# Tuning an antibody against RecU

The target is the Holliday junction resolvase RecU from Burkholderia, possibly just one domain of it: MSIVWKDAESEFESFFAPFGKRAHVQRLTDTAYVRGSTGRAASFKDAQPSDYIITLEGTTFYAEVKSTQSEPSFPFSMIKKSQWAAARMVTAAGGHYRFYIRRETTKRWYVVPAVVFITHTAKSIRWHEIDGYLI

The starting binder is an antibody Fv with a heavy chain (HC) and a light chain (LC): VH: QVQLQQSGTELKKPGASVKISCKATGYTLTYATMEWIKQRPGHGLEWIGEIKIEDGKTNYNENFKGKATFTANTSSNTVYMQLSSLTSEDSAVYYCARFNILIGDTYWGQGTLVTVSA VL: DIVMTQSQKFMSTSVGDRVSVTCKASQNIFGSGAWYQEKPGQSPKTLIYSGIERSSGVPDRFTGSASGTDFTLTITNVQSEDLAEYFCQQRRYGPPTFGGGTKLEIK

The two are predicted to dock like this:
């Protein structure tokens, strides 16, 4: 049986399975707005900073998963306002924020530190400009 | 903690070959590239090449093609580098290193001294 | 091959100082730089990877920065244990290449 990874997030999660207890993969999901028994909101729907928080071999980082058919560039329009804000704040605090991007035309992945995108001056980045992050 | 343990010091004569081992303990090497680096006194660091332990794929620095050969034993999490046709220019400390392709960080082994003399 | 140039082979500083070790790539490496520390009698240890990311367990007084082809390792509040040789590296283009090293002496 061959595994067909149609969903980029499912393939992304599979990268960490071989690490067993040395990896912790926590998917972040939006909290639905819910009224409590007293009529007060019990939770809030807030944009999450990324799709995941991951600890791998002692390093904890935010991981955002993207995929696109776009050529010859990855368009920054794929990054939500909340994700930009989180990436900038985490990086400024000395933390780690990474984009895991599946290029759908090749099915290859890039692991790109947020600083690469934050410091890039165009509205997109060409795939060859991030080939050093190809996994 | 990732630990890379290399085989011990080698004393060789010109024309011989040597095989250095690098064993990762306590961790799986999936999504890791095992690298080899040469350090000669006064000559800095040179990347020799890399091997992926899970599929055995190699990539060699052109300057070391024909000199270095990598192999791997997946079941023991061990990679090997063989250096052939040794000359005095091959006298160096050789490091293995684990490059984690999911993060981009590198961990270094303790080094293996190879001395080639007549 | 990409040449990584560390123009200062030796630097001297004092405990508590700020020091910057510089490295220049022969062409744009798109942030794919790293910094390694080699203390006397020890193997190299990664300080900075992917241009600015600090390796686990590295004190926050070590900071990497990159602008185009220029890469800098800044050490604030220098400590006596920072006596080492520092190497930059690029990984953008094969083969990965290292700078020639900068030996930092602590007075």
């Amino acid at each position: 049986m061959s595994i067909v990874w149609k969903d980029a997030e499912s393939e992304f999660e599979s990268f960490f399975a071989p690490f067993g207890k040395r990896a912790h993969v926590q998917r972040l999901t939006d909290t639905a707005y819910v009224r409590g028994s007293t009529g007060r909101a019990a939770s809030f729907k807030d944009a999450q900073p990324s799709d995941y928080i991951i600890t791998l071999e002692g390093t904890t980082f935010y991981a955002e998963v993207k995929s696109t058919q776009s050529e010859p560039s990855f368009p920054f329009s794929m990054i939500k306002k909340s994700q930009w804000a989180a990436a900038r704040m985490v990086t400024a605090a000395g933390g780690h924020y990474r984009f895991y991007i599946r290029r759908e035309t090749t099915k290859r992945w890039y692991v790109v530190p947020a600083v690469v995108f934050i410091t890039h001056t165009a509205k997109s980045i060409r795939w060859h400009e991030i080939d050093g992050y190809l996994i | 903690q990732v630990q890379l343990q290399q085989s011990g010091t080698e004393l060789k004569k010109p024309g011989a070959s040597v095989k250095i081992s690098c064993k990762a303990t306590g961790y799986t090497l999936t999504y890791a590239t095992m690298e080899w680096i040469k350090q000669r006194p006064g000559h800095g660091l040179e990347w020799i090449g890399e091997i992926k332990i899970e599929d055995g794929k190699t990539n060699y620095n052109e300057n070391f093609k024909g000199k270095a050969t990598f192999t791997a034993n997946t079941s023991s999490n061990t990679v090997y580098m063989q250096l052939s046709s040794l000359t005095s220019e091959d006298s160096a400390v050789y490091y293995c290193a684990r490059f984690n392709i999911l993060i981009g960080d590198t961990y270094w082994g303790q080094g293996t001294l190879v001395t080639v003399s007549a | 091959d990409i040449v990584m140039t560390q123009s200062q082979k030796f630097m001297s500083t004092s405990v508590g100082d700020r020091v910057s070790v510089t490295c220049k790539a022969s062409q744009n490496i798109f942030g794919s730089g790293a910094w390694y520390q080699e203390k006397p009698g020890q193997s190299p240890k990664t300080l900075i990877y992917s241009g600015i990311e600090r390796s686990s367990g590295v004190p926050d007084r070590f900071t990497g920065s990159a602008s185009g082809t220029d890469f800098t390792l800044t050490i604030t509040n220098v400590q006596s244990e920072d006596l080492a040789e520092y190497f930059c590296q690029q990984r953008r283009y094969g083969p990965p290449t290292f700078g020639g090293g900068t030996k930092l002496e602590i007075k």

The site on RecU includes a hydrophobic patch of F15, F16, F19, L56 and F61, with charged R22, E57 and R98 nearby. The first and third HC loops cover this area, while the LC reaches target H96, P113, V115 and the stretch from H128 to Y133.

All structures and binding effects here are computed predictions, with no laboratory measurement behind them. Residues are numbered sequentially along each chain, not by an antibody scheme. Each candidate is built on and compared with the best design so far, the incumbent.

## 1. LC R92N

LC R92, in the third LC loop, hydrogen-bonds to the backbone of target H128 and rests against D131. For the R92N variant, binding to the target is predicted to stay about the same, and the incumbent remains.

Asparagine bonds to the backbone of target E129 instead. One polar contact seems to substitute for another.

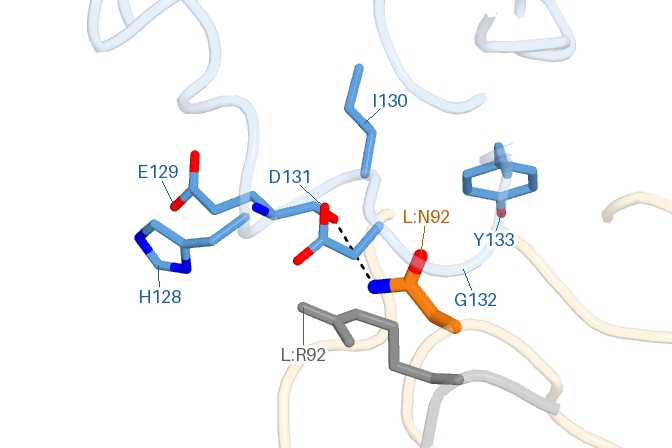
LC R92N beside target H128, E129 and D131, with the old side chain in gray, the new one in orange and target residues in blue. The close-ups each come from a single predicted structure, whose polar contacts are dashed; only those that persist from model to model count as bonds in the text.

## 2. HC T28S

HC T28, in the first HC loop, only grazes target P18 and R22. With T28S in place, the modelled binder appears to underperform the incumbent by a wide margin.

Serine still brushes P18, but LC F30 loses its packing on target E129, and both LC F30 and G31 lose backbone bonds to target Y133. Removing one methyl group may shift the whole binder, though the local contacts do not explain how.

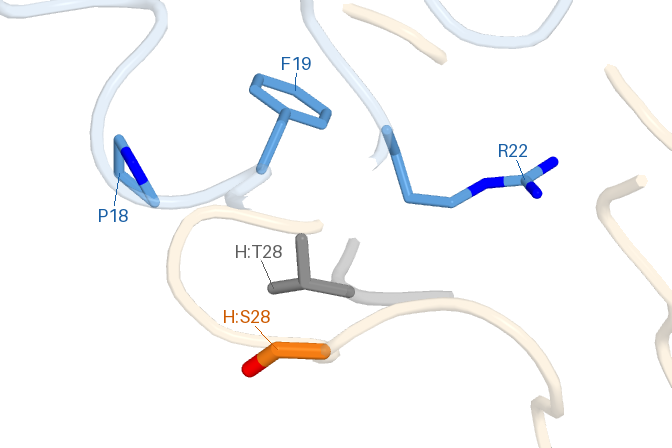
HC T28S with target P18, F19 and R22.

## 3. LC F30Y + LC Y49S

LC F30, in the first LC loop, lies against target E129 and bonds through its backbone to Y133. Framework residue LC Y49 hydrogen-bonds to target R98. With both changes, predicted affinity will probably stay put, so neither is kept.

Tyrosine retains the E129 contact without the Y133 bond, and serine makes no steady contact. HC Y27 and Y31 also lose packing on target E57 and F19, respectively. Why these losses cost so little is unclear.

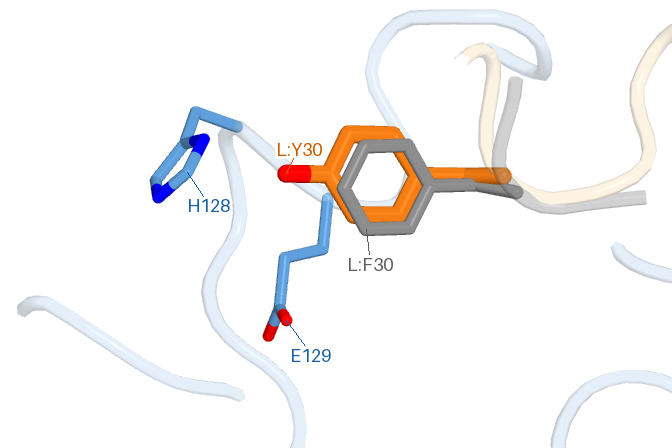
LC F30Y with target H128 and E129.

## 4. LC S50I

LC S50, in the second LC loop, sits against target P113. For the S50I variant, predicted binding deteriorates sharply.

No reliable bound arrangement emerges, so there are no new contacts to inspect. A plausible reason is that branched isoleucine cannot fit where the small serine does.

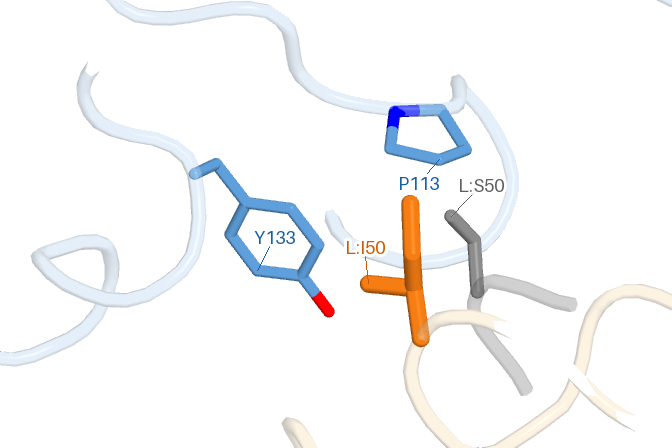
LC S50I with target P113 and Y133.

## 5. HC Y27K

HC Y27, in the first HC loop, leans on target R22 and E57. With Y27K in place, the binder is predicted to fall far behind the incumbent.

The antibody can no longer be placed on the target with confidence. Lysine might seem a natural partner for E57, but it removes a broad ring and could bring positive charge too close to R22.

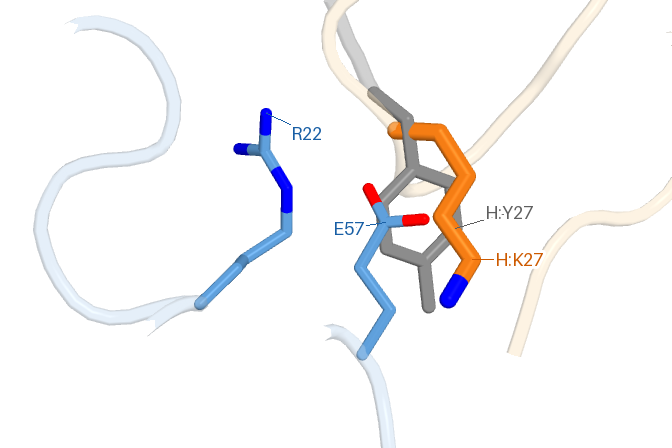
HC Y27K with target R22 and E57.

## 6. HC T28P

Proline replaces HC T28, which lightly touches target P18 and R22. With this change, computed affinity for the target decreases.

Proline packs against R22, but HC Y31 leaves target F19, and the hydrogen bonds from LC F30 to target Y133 and LC R92 to target H128 disappear. As with serine, the losses reach the other chain, suggesting that threonine helps set how the antibody sits.

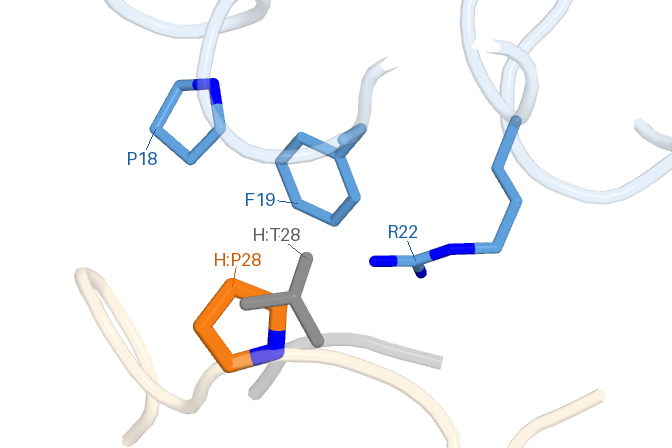
HC T28P with target P18, F19 and R22.

## 7. HC Y27A + HC N100Y

HC Y27 rests on target R22 and E57, while HC N100, in the third HC loop, just reaches L56 and E57. For this double variant, binding is predicted to deteriorate.

The new tyrosine covers target F19 and L56 and hydrogen-bonds to E57, whereas alanine hardly reaches R22 or E57. HC I103 gains a backbone bond to target R98, and LC F30 loses its bond to Y133. Losing the ring at HC 27 may outweigh the gains, but the two effects cannot be separated.

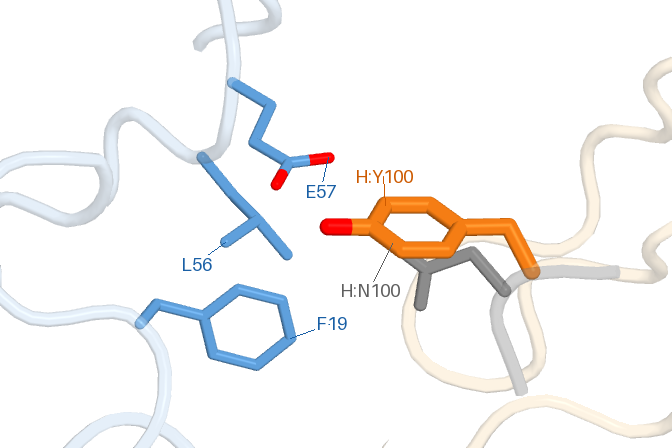
HC N100Y with target F19, L56 and E57.

## 8. LC G51A

LC G51, in the second LC loop, has no lasting contact with the target. With G51A in place, the modelled binder appears to outbind the incumbent, and the change is carried forward.

Alanine makes no steady contact either, although HC T28 now settles against target P18. The benefit is probably indirect. Alanine allows fewer backbone shapes than glycine and may steady the loop that presents LC S50, I52 and E53 to the target.

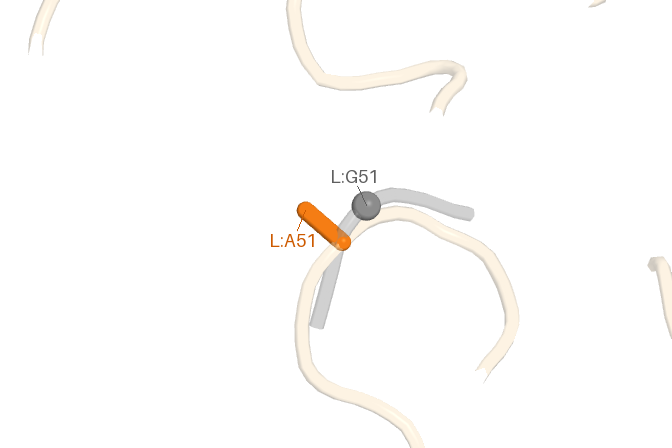
LC G51A, with no target residue near enough to draw.

## 9. LC F30L + LC G31D

LC F30 and G31 both bond through their backbones to target Y133, and F30 also touches E129. When both are replaced, affinity is expected to decrease.

Leucine only skims the surface, and aspartate hydrogen-bonds to target T119. HC I103 gains a backbone bond to target R98, but neither changed residue keeps its bond to Y133. The new bonds apparently fail to make up for the loop's looser fit.

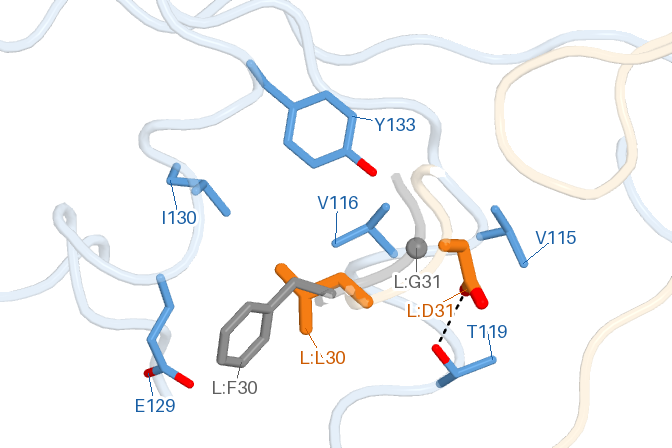
LC F30L + LC G31D with target V116, T119, E129 and Y133.

## 10. HC I103Y

HC I103, in the third HC loop, nestles against target F61 and R98. For the I103Y variant, predicted binding deteriorates severely.

The bound position is too uncertain to read contacts from. Tyrosine is longer and flatter than isoleucine and ends in a polar hydroxyl, so it may not suit the space beside F61.

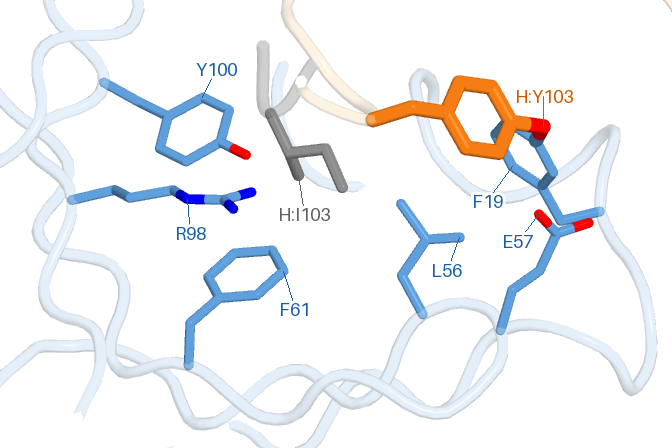
HC I103Y with target L56, F61, R98 and Y100.

## 11. HC N100H + LC G31W

HC N100 grazes target L56 and E57, and LC G31 makes its backbone bond to target Y133. With both changes in place, the binder is predicted to underperform the incumbent.

Histidine meets target F19 and L56, and tryptophan packs against V116 and Y133 while keeping the bond. However, HC I103 trades target F61 and R98 for L56, and HC T28 loses its packing on P18. The added bulk may displace contacts worth more than those it creates.

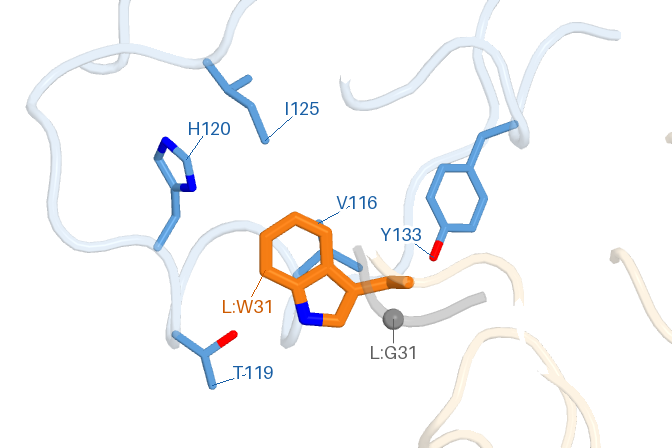
LC G31W with target V116, T119 and Y133.

## 12. HC Y31F + LC F30Q

HC Y31, in the first HC loop, packs against target F15 and F19. LC F30 touches target E129 and bonds to Y133. With this pair of changes, computed affinity drops.

Phenylalanine keeps both aromatic partners, and glutamine stays on E129 but loses the backbone bond. That loss could contribute, although candidate 3 tolerates it, and the missing hydroxyl at HC 31 could matter too.

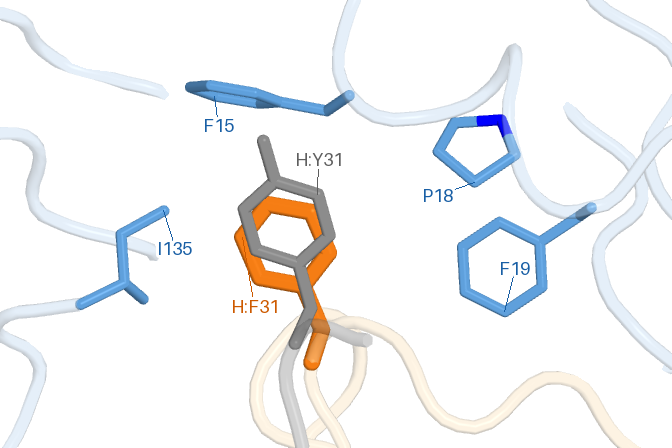
HC Y31F with target F15, P18, F19 and I135.

## 13. HC N100L + LC S32N

HC N100 makes only glancing contact with target L56 and E57. LC S32, in the first LC loop, hydrogen-bonds to target Y133 through both backbone and side chain. For this variant, binding is predicted to improve, and it becomes the incumbent.

Leucine packs against target F19 and L56, and asparagine exchanges serine's bonds for packing on G132 and Y133. HC T28 and L102 lose their packing on target P18 and L56, respectively.

Nonpolar leucine plausibly suits this greasy patch. Tyrosine and histidine reach the same residues in less successful candidates, but each has a different companion change, so leucine cannot take sole credit.

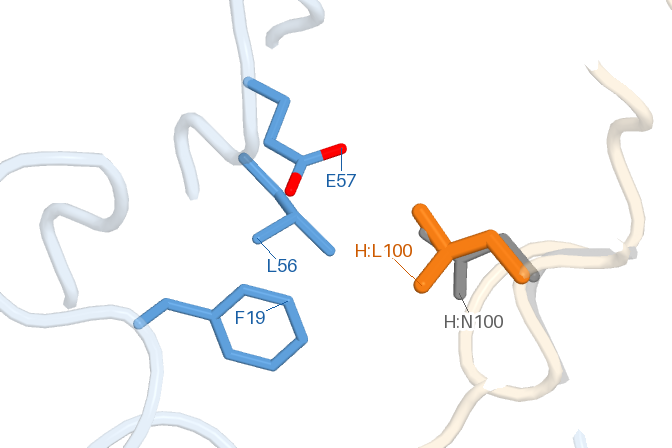
HC N100L with target F19, L56 and E57.

## 14. HC L102I

HC L102, in the third HC loop, touches target F15, F16, F19 and I135, and its backbone bonds to target Y100. With L102I in place, the modelled binder appears to fall short of the incumbent.

Isoleucine keeps F16, F19 and the bond, and gains L56 while giving up F15 and I135. HC L100 loses its own contact with L56. Moving the branch closer to the backbone probably spoils the fit, even at the same size.

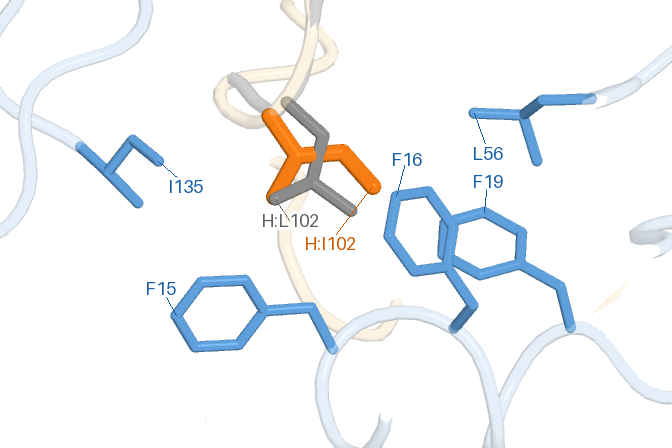
HC L102I with target F15, F16, F19, L56 and I135.

## 15. HC I101L + LC F30V

HC I101, in the third HC loop, rests on target I135, while LC F30 contacts target E129 and Y133. With these changes, affinity is expected to increase, and both are carried forward.

Both new residues preserve the old contacts, including the backbone bond to Y133. Further backbone bonds form from HC I103 to target R98 and from LC N32 to Y133. HC L102 swaps target I135 for L56, and LC E53 loses its packing on P113. The loops may seat more snugly, though either change could be responsible.

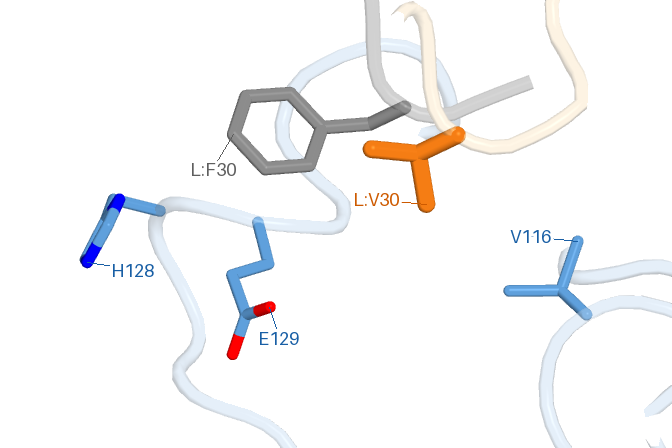
LC F30V with target V116, H128 and E129.

## 16. HC T28N + HC G104H

In the incumbent, HC T28 lies against target P18 and F19, while HC G104, in the third HC loop, has no stable contact. For this variant, predicted binding deteriorates, and neither change is kept.

Asparagine touches target P18 and bonds to its backbone. Histidine reaches target V111 and Y133 and bonds to the backbone of L134. HC L102 regains target I135, but HC I103 loses its bond to R98. The contacts alone do not explain the decline, though it fits the other results of replacing HC T28.

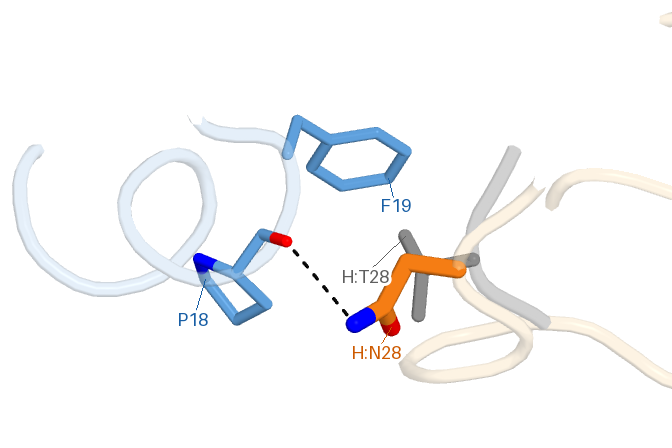
HC T28N with target P18 and F19.

## The overall best design

Candidate 15 is the overall best, carrying HC N100L + HC I101L + LC F30V + LC S32N + LC G51A. It is predicted to bind far better than the starting antibody, and its interface is modelled with confidence.

Its sequence is: VH: QVQLQQSGTELKKPGASVKISCKATGYTLTYATMEWIKQRPGHGLEWIGEIKIEDGKTNYNENFKGKATFTANTSSNTVYMQLSSLTSEDSAVYYCARFLLLIGDTYWGQGTLVTVSA VL: DIVMTQSQKFMSTSVGDRVSVTCKASQNIVGNGAWYQEKPGQSPKTLIYSAIERSSGVPDRFTGSASGTDFTLTITNVQSEDLAEYFCQQRRYGPPTFGGGTKLEIK

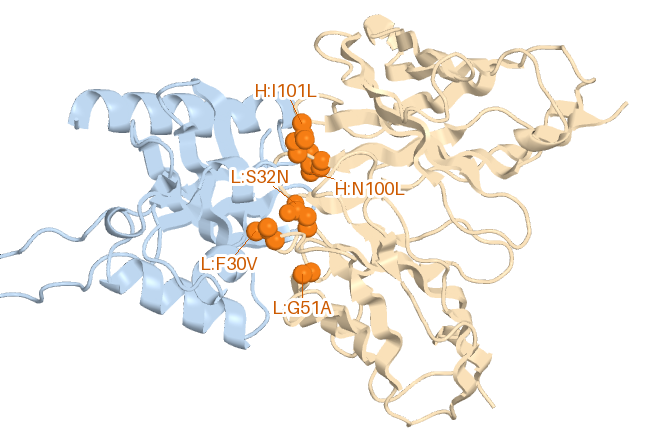
The final complex, with the target in pale blue, the binder in pale orange and side chains that differ from the start as orange spheres.

## What RecU wants from a binder

The predictions favor aliphatic side chains across HC 100 to 103. Leucine at 100 covers target F19 and L56, leucine at 101 meets I135, leucine at 102 fits among F15, F16 and F19, and isoleucine at 103 lies against L56, F61 and R98. Shape seems to matter, since isoleucine at 102 and tyrosine at 103 each weaken predicted binding.

Polar contacts surround this core. HC R98 forms a salt bridge with target E57, and LC E53 forms one with target R98, though neither binder residue is varied here. In the favored design, valine, glycine and asparagine at LC 30 to 32 all offer backbone bonds to target Y133. Small side chains suit the second LC loop, with serine preferred to isoleucine at 50 and alanine to glycine at 51, while LC 92 accepts arginine or asparagine.

The predictions also favor keeping HC T28 and HC Y27, even though the tyrosine is not among the final design's main contacts. They argue against adding large rings simply to touch more surface, because the candidates that gain contacts this way also lose existing ones and are computed to bind less well.